Substitutions in a nanobody against Cmr5

The target is the CRISPR type III-B/RAMP module-associated protein Cmr5, from Pseudomonadota.

Target sequence: MATLEQQRAQDAWNKCAHYTKEHVNLAKGLPALIMNSGLMQVLAFCHEKGGANEKVAEDLRTWLSQRFNSVLKDPGFESMMESLMKTQSADYQAITAEAFAWLRWMRQMAAARVN

Starting nanobody, numbered sequentially along the chain: QVQLQESGGGLVQAGGSLRLSCTASGRDFSIILMGWFRQAPGKEREFVATVFWDDGSTDYADSVKGRFTISRDNAKNTVYLQMNSLKPEDTAVYYCAAVVEDLSNGGEPGLYWGQGTQVTVSS

The two are predicted to dock like this:
Amino acid sequence: MATLEQQRAQDAWNKCAHYTKEHVNLAKGLPALIMNSGLMQVLAFCHEKGGANEKVAEDLRTWLSQRFNSVLKDPGFESMMESLMKTQSADYQAITAEAFAWLRWMRQMAAARVN
Amino acid sequence: QVQLQESGGGLVQAGGSLRLSCTASGRDFSIILMGWFRQAPGKEREFVATVFWDDGSTDYADSVKGRFTISRDNAKNTVYLQMNSLKPEDTAVYYCAAVVEDLSNGGEPGLYWGQGTQVTVSS
């Protein structure tokens, strides 16, 4: 049975297969934005910007939906935002912490894959 | 449980330098990244700098690029912010923040904040 760290790493590896340097640079900056502004605000920012921002954010939302399927059933932007608005504080904090863990692996896997 | 302790703030003349430190302590944790944020009176908290613990890569706010340097000492679980060419606009409370994994609790990441240290830059 794969550990959670192995699952995070595998997901990041699979999803960064077609990332460009722009995607990698954007992913590197997301942890600081989330630390300062919170997960919901950052997901909204990325969706508004579109392009590489939205691709990286979509990949993150997809992982979060998989990891927390009981409370985040649909990774689509609108559905995810609605779900996060209703999420209890403890779940919101756990979801946010998971985003940091996934982004750490995405940073490492994208650096290895994208050159 | 992880605790962050900042130090190094104070009063300095414009053009001067300060070095902030922040040490993470606790049982059975590993650091993913640490960073510095600041909040001036009447303003929203803003990002200053971050460093990833594994490879040491950094990111900076445009307003401090070239003047501030973030670094880390892995052995001491300590992050530093070297602030050079300080301006009155840098006056703020500086907060250390860390994302860590609590190894005693299955490796779940957490976000922790320090209590802040005042930096005052006089003209």
């Amino acid at each position: 049975m794969a550990t959670l760290e192995q699952q995070r790493a595998q997901d990041a590896w699979n999803k960064c297969a077609h990332y460009t340097k722009e995607h990698v640079n954007l992913a590197k900056g997301l942890p600081a934005l989330i630390m300062n502004s919170g997960l919901m605000q950052v997901l909204a920012f990325c969706h508004e910007k579109g392009g590489a921002n939205e691709k990286v954010a979509e990949d993150l939302r997809t992982w979060l939906s998989q990891r927390f399927n009981s409370v985040l059933k649909d990774p689509g932007f609108e559905s995810m935002m609605e779900s996060l608005m209703k999420t209890q504080s403890a779940d919101y904090q756990a979801i946010t912490a998971e985003a940091f863990a996934w982004l750490r692996w995405m940073r490492q896997m994208a650096a290895a894959r994208v050159n | 449980q992880v605790q962050l302790q900042e130090s190094g703030g104070g009063l300095v003349q414009a053009g001067g330098s300060l070095r902030l430190s922040c040490t993470a302590s606790g049982r059975d944790f590993s650091i993913i990244l640490m960073g510095w944020f600041r909040q001036a009176p009447g303003k929203e908290r803003e990002f200053v700098a971050t460093v990833f613990w594994d490879d040491g890569s950094t990111d900076y706010a445009d307003s401090v690029k070239g003047r501030f340097t973030i670094s880390r000492d892995n052995a001491k679980n300590t992050v530093y912010l070297q602030m050079n060419s300080l301006k009155p606009e840098d006056t703020a409370v500086y907060y250390c923040a860390a994302v860590v994994e609590d190894l005693s609790n299955g490796g779940e990441p957490g976000l922790y904040w320090g209590q802040g240290t005042q930096v005052t830059v006089s003209s």

All structures and outcomes here are model-based predictions, and none has been tested experimentally.

Round 1. We begin with I32V+V99D. The binder's I32, in CDR1, rests against target R104, and V99, in CDR3, lies against target M35 and F100. When the pair is introduced, predicted binding is greatly weakened, and the starting design remains the parent sequence. The variant cannot be placed reliably on the target. A carboxylate beside methionine and phenylalanine probably costs more than trimming a methyl group at 32, though the effects are not separated.

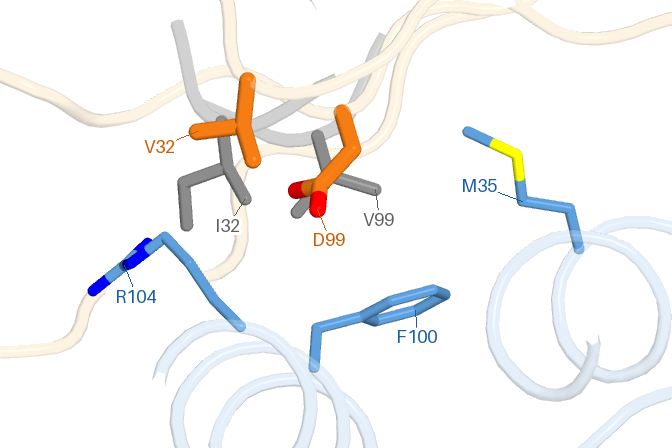
V99D and I32V near target M35, F100 and R104, with old side chains in gray, new ones in orange and target residues in blue. Throughout, dashed lines are the polar contacts of just the one model drawn; the description keeps to bonds found in a majority of the models.

Round 2. T50E+L111A changes a CDR2 threonine that grazes target A32 and a CDR3 leucine that leans on target M35. With both installed, the nanobody is expected to be a far inferior binder, and they are dropped. No dependable binding geometry emerges. Alanine would take hydrophobic cover off M35, while glutamate would bring charge to a largely nonpolar patch; either could be responsible.

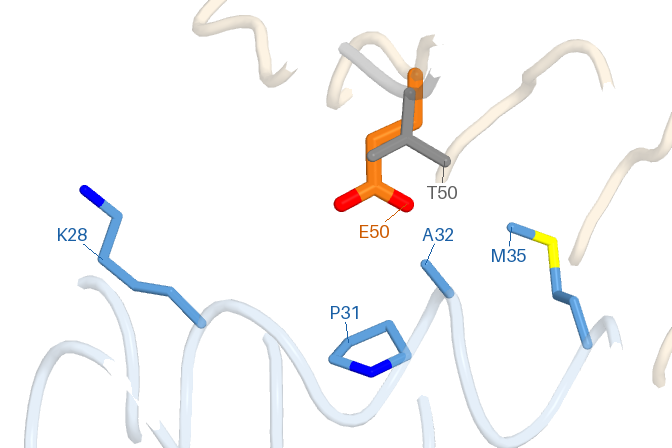
T50E with target K28, P31, A32 and M35.

Round 3. G106P replaces a CDR3 glycine that has no lasting contact with the target. When you put it into the binder, predicted affinity rises, and the variant becomes the parent sequence. Proline makes no steady contact either, but binder E108 loses both its salt bridge to target R67 and its unfavorable approach to target E98. The contacts do not clearly explain the gain; proline may restrict the loop to a useful shape.

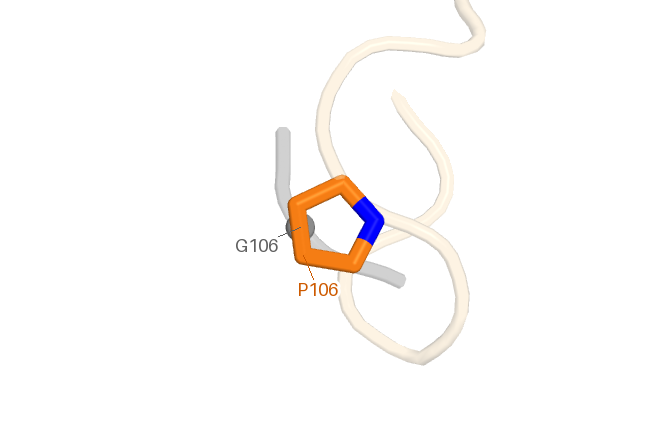
G106P, with no target residue near enough to be drawn.

Round 4. A97Y enlarges the binder's alanine at the base of CDR3, which only brushes target M35. The variant is predicted to perform far worse than the parent sequence and is discarded. It yields no trustworthy complex. My reading is that an aromatic ring has too little room here and would crowd M35 or the binder residues around it.

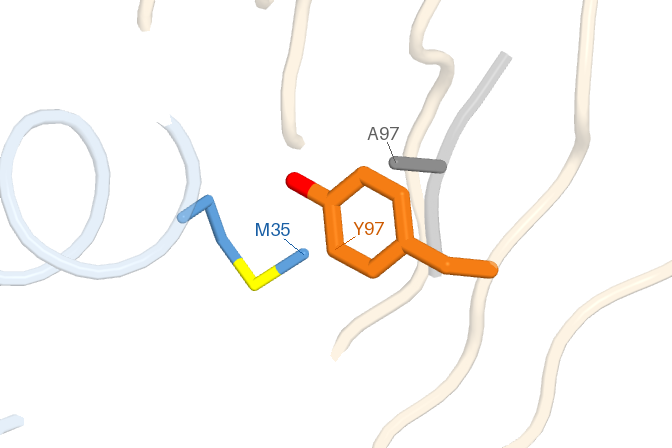
The binder's A97Y beside target M35.

Round 5. P109I exchanges a CDR3 proline that sits against target A97 and A101. When it is introduced into the parent sequence, modelled binding is essentially unchanged, so proline stays. Isoleucine meets the same alanines, which suggests that this surface accepts either nonpolar side chain and has no special need for the proline ring.

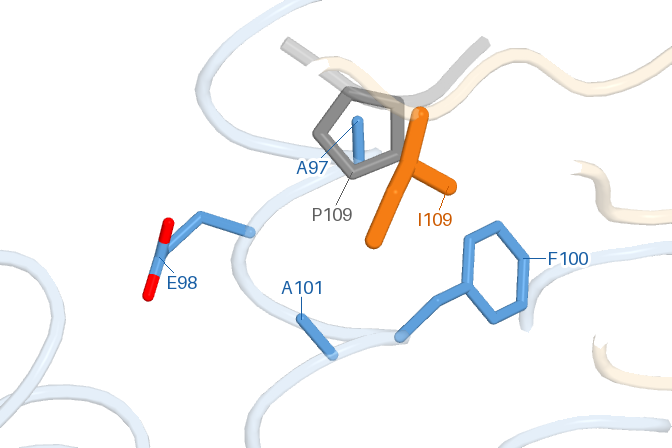
P109I with target A97, E98, F100 and A101.

Round 6. E108W alters the neighboring CDR3 glutamate, which now has no persistent partner on the target. With tryptophan installed, the nanobody is predicted to be an equivalent binder, and the substitution is not kept. The indole reaches target A90, and binder S57 settles against target R107. Touching a small alanine presumably buries too little of so large a ring to matter.

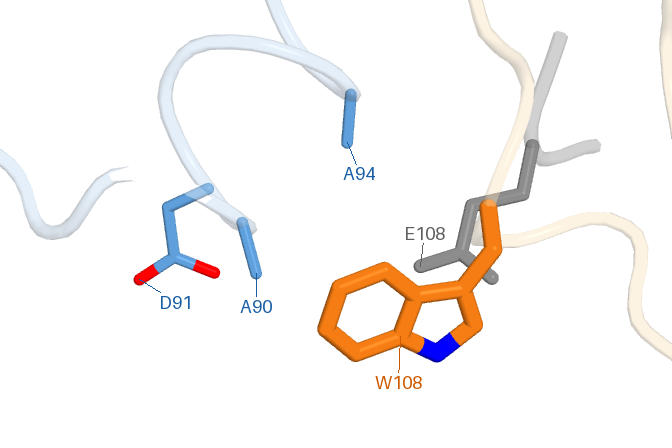
E108W with target A90, D91 and A94.

Round 7. In F52D+G110V, the CDR2 phenylalanine being replaced lies along target R107, while the CDR3 glycine has no stable contact. When you put these into the binder, computed affinity falls sharply, and the parent sequence stands. The variant's placement is uncertain. Aspartate could in principle pair with arginine, but it would give up the ring's broad packing surface. Valine might also strain the loop at 110, so the blame cannot be assigned.

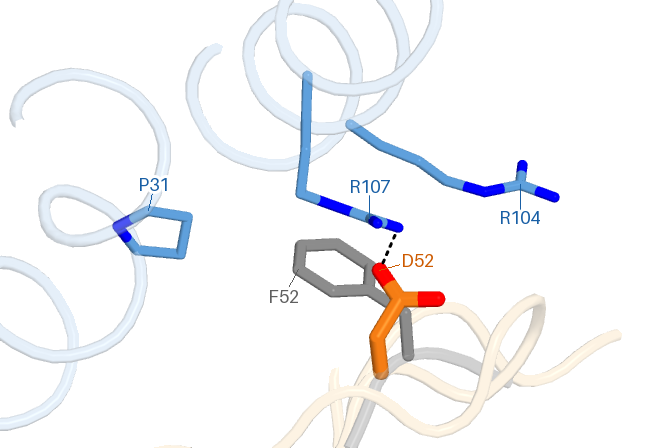
F52D with target P31, R104 and R107.

Round 8. D102S+P109E falls within CDR3, where D102 makes no steady contact and P109 rests on target A97 and A101. The variant is predicted to perform better than the parent sequence and takes its place. E109 only skims target Q93 and A97, but binder E101 gains a salt bridge to target R8, and binder I32 now meets target F100. The benefit may be indirect, with the relocated negative charge and the loss of proline letting the loop settle differently.

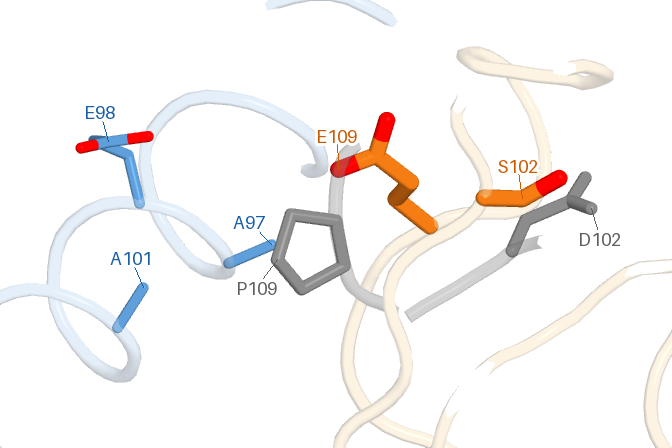
P109E and D102S with target A97, E98 and A101.

Round 9. I32D+D54S involves I32, now against target F100 and A101, and CDR2's D54, which lies against target R104 and forms a salt bridge with it. When the pair is introduced, predicted binding improves, and both are carried forward. D32 takes over the packing and salt bridge with R104 and hydrogen-bonds to the backbone of target A101, while S54 just grazes target R104 and Q108. Binder D59 pairs with target R107, binder E109 moves onto target A97, and binder E101 no longer sits near the like charge of target E5. R104 may be better served from CDR1, though neither substitution is tested alone.

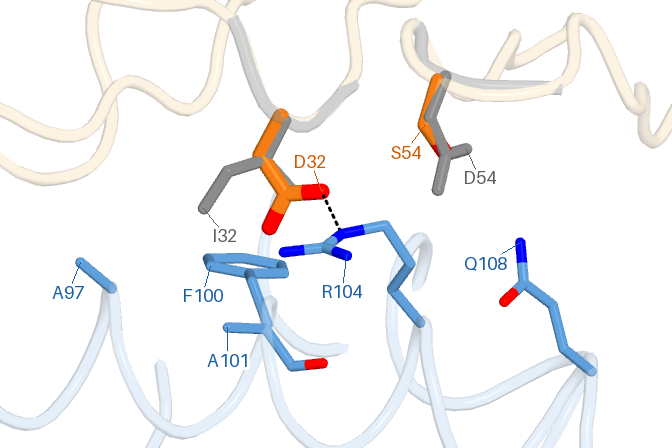
I32D and D54S with target A97, F100, A101, R104 and Q108.

Round 10. L33F changes a CDR1 leucine nestled against target M35 and F100. With phenylalanine installed, the nanobody is expected to be a much poorer binder, so leucine is retained. No convincing bound arrangement is found. Both residues are hydrophobic, so shape is the likely problem, with a larger, rigid ring failing to fit the available space.

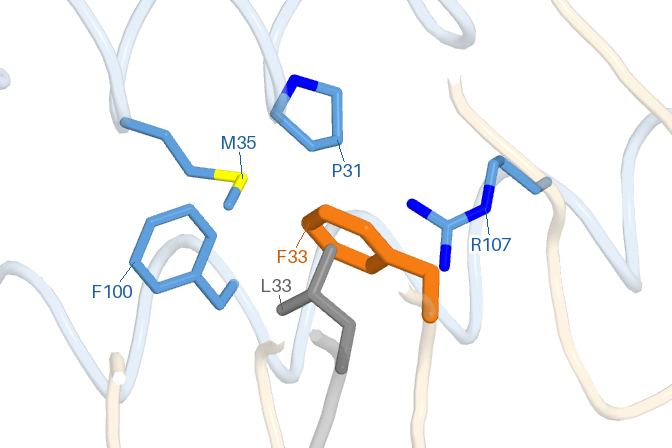
L33F with target P31, M35, F100 and R107.

Round 11. S57P replaces the CDR2 serine that hydrogen-bonds to target R107. When you put it into the binder, predicted affinity falls, and it is set aside. Proline still touches R107 but without the hydrogen bond; the binder also loses the D59 salt bridge to R107 and the packing of E109 against target A97. Proline's constrained backbone may distort this stretch of CDR2 and disturb its neighbors.

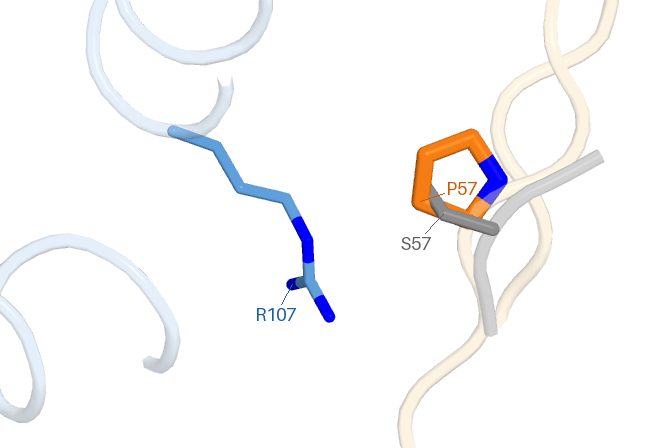
S57P beside target R107.

Round 12. D32Y exchanges the aspartate that pairs with target R104 and bonds to the backbone of target A101. The variant performs far worse than the parent sequence in the prediction and is dropped. Tyrosine lies against R104 and hydrogen-bonds to its backbone, but cannot form the salt bridge. Binder D55 trades its hydrogen bond to target Q108 for a salt bridge to target R107, and binder E101 gains contact with R104, while binder L33 and F52 lose their hold on target F100 and R104, respectively. The bulky ring seems to disrupt the surrounding packing.

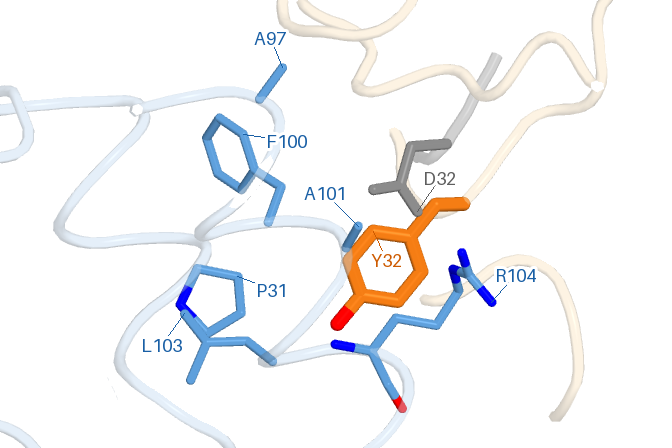
D32Y with target P31, A97, F100, A101, L103 and R104.

Round 13. L33T+A97L changes the binder's L33, which contacts target M35 and F100, and its A97, at the fringe of M35. When these are introduced into the parent sequence, modelled binding is severely weakened, and neither is kept. The complex is too uncertain to read contacts from. Threonine would bring a hydroxyl to a nonpolar site, and leucine may overfill position 97, as tyrosine appeared to.

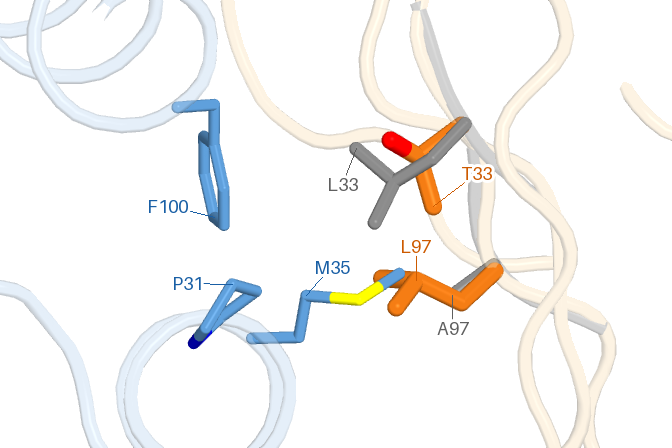
The binder's L33T and A97L, laid onto the earlier design's pose, with target P31, M35 and F100.

Round 14. E109R reverses the charge of a CDR3 residue lying against target A94 and A97. With arginine installed, the nanobody is predicted to be a far inferior binder, and glutamate stays. R109 ends up close to target R8, binder D32 loses its packing against target R104, and the salt bridge from binder D59 to target R107 disappears. Since proline, isoleucine and glutamate are all accommodated here, repulsion from R8 is the likeliest cause.

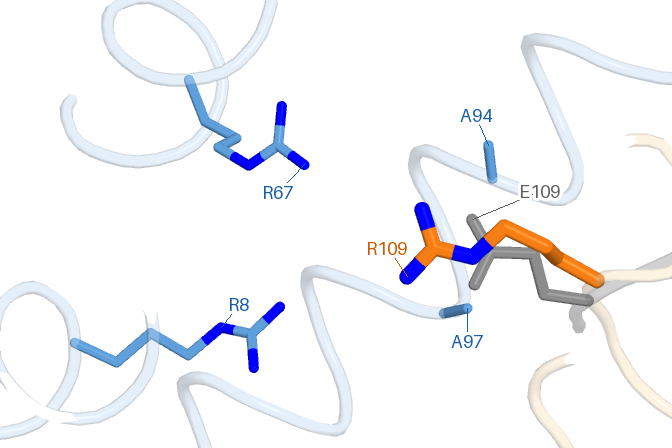
E109R with target R8, R67, A94 and A97.

Round 15. L33V+S57Y alters the leucine against target M35 and F100 and the serine bonded to target R107. When you put both into the binder, predicted affinity rises, and this becomes the parent sequence. V33 keeps the same hydrophobic partners, Y57 lies against R107, and binder D55 replaces D59 as that arginine's salt-bridge partner. Valine appears sufficient to fill its site, and an aromatic face generally suits arginine, but either substitution could account for the gain.

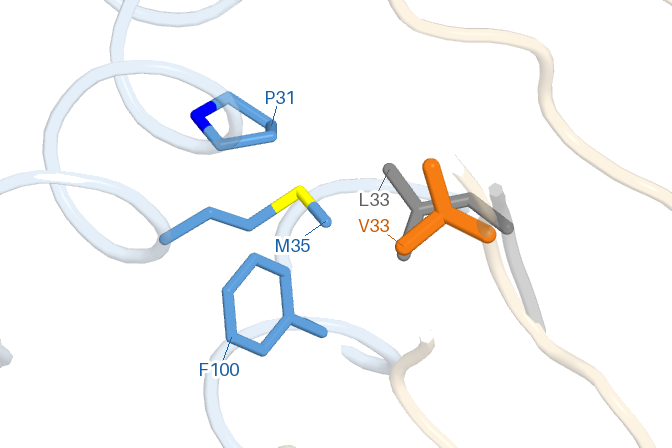
L33V with target P31, M35 and F100.

Round 16. D32R+G110S replaces the aspartate engaging target R104 and the A101 backbone, along with a CDR3 glycine that now lightly touches target Q93 and A97. The variant is computed to perform far worse than the parent sequence and is discarded. It has no well-defined position on the target. Arginine facing R104 should be both bulky and repulsive, although losing the glycine may contribute too.

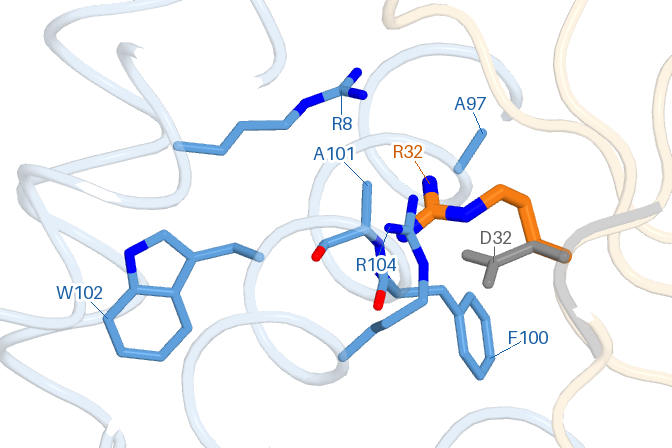
D32R, laid onto the earlier design's pose, with target R8, A97, F100, A101, W102 and R104.

Round 17. Y57Q+E109S changes the tyrosine resting on target R107 and the glutamate that now only skims target Q93, A94 and A97. When the pair is introduced, predicted binding is weakened, and the parent sequence is retained. Q57 hydrogen-bonds to R107, S109 keeps the same glancing contacts, and binder V33 slips off target M35. A hydrogen bond may not repay the lost aromatic packing, though removing the charge at 109 could also matter.

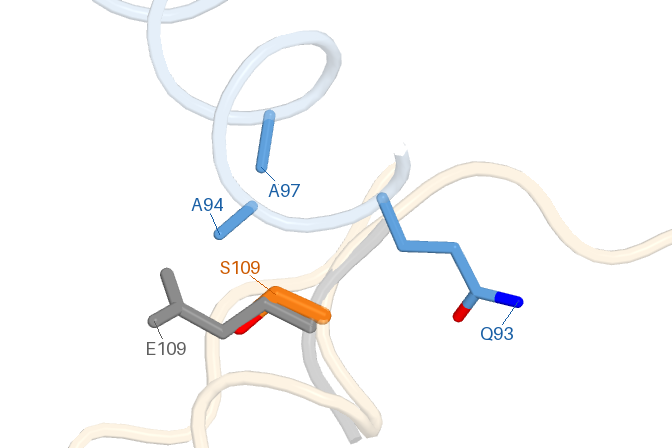
E109S with target Q93, A94 and A97.

Round 18. V33G removes the CDR1 side chain that contacts target M35 and F100. With glycine installed, the nanobody is expected to be a much weaker binder, so valine stays. No reliable complex is obtained. Glycine would leave a gap against the hydrophobic patch and loosen the loop; together with L33F, this suggests a narrow range of acceptable sizes.

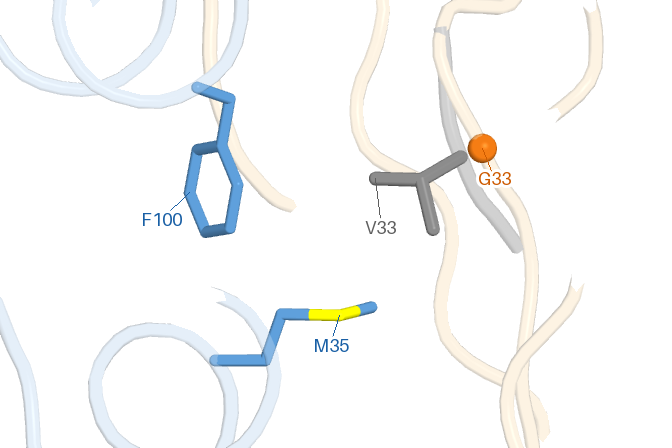
V33G, laid onto the earlier design's pose, with target M35 and F100.

Round 19. D32L+E109N neutralizes both the aspartate that engages target R104 and A101 and the glutamate near target Q93, A94 and A97. When you put these into the binder, predicted affinity holds, and the parent sequence is kept. L32 rests on target A97 and N109 on target A94, while binder S54 gains a hydrogen bond to R104 and binder F52 loses contact with target R107. The salt bridge from position 32 thus seems replaceable, perhaps because the new contacts compensate.

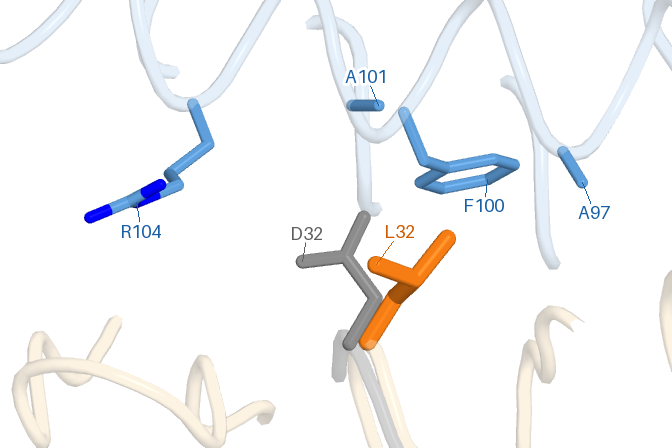
D32L with target A97, F100, A101 and R104.

The best design overall comes from round 15 and carries I32D+L33V+D54S+S57Y+D102S+G106P+P109E. It is predicted to bind far better than the starting nanobody, and its interface is modelled with confidence.

Final sequence: QVQLQESGGGLVQAGGSLRLSCTASGRDFSIDVMGWFRQAPGKEREFVATVFWSDGYTDYADSVKGRFTISRDNAKNTVYLQMNSLKPEDTAVYYCAAVVESLSNPGEEGLYWGQGTQVTVSS

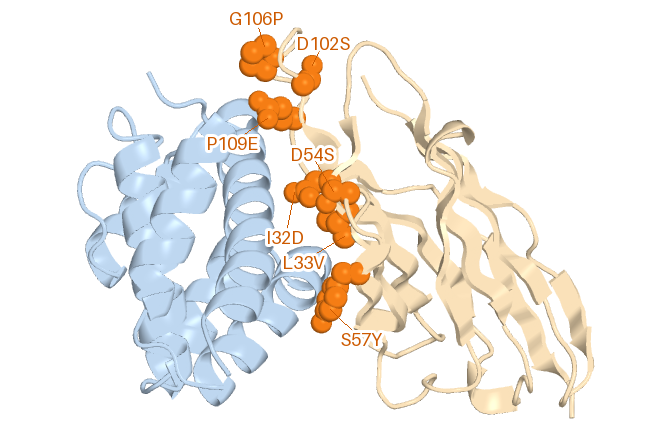
The whole final complex, with the target in pale blue, the binder in pale orange and the side chains that differ from the start as orange spheres.

The predictions favor a close hydrophobic fit around target M35 and F100. Binder V33 and V99 contact both, with F37 and L111 also covering M35. Position 33 does best with a medium aliphatic side chain, valine or leucine, and binder position 97 with its small alanine. Alongside them, framework F47 rests on target A32 and framework R45 hydrogen-bonds to target N36, though neither is varied here.

Around the target's arginines, the predictions favor acidic and aromatic partners. Binder D32 and E101 pair with target R104, E101 also reaches target R8, and binder D55 engages target R107 and Q108, while the rings of F52 and Y57 lie against R107. Leucine is a plausible alternative at 32, at least together with N109. In CDR3, proline at 106 helps without a steady contact of its own, and position 109 accepts several acidic or neutral residues.

The clearest predicted penalties come from aromatic bulk at binder positions 32, 33 or 97, glycine at 33, proline at 57 and arginine at 109. Paired substitutions add less certain warnings against arginine at 32, acids at 50, 52 or 99, shortening L111 and replacing G110.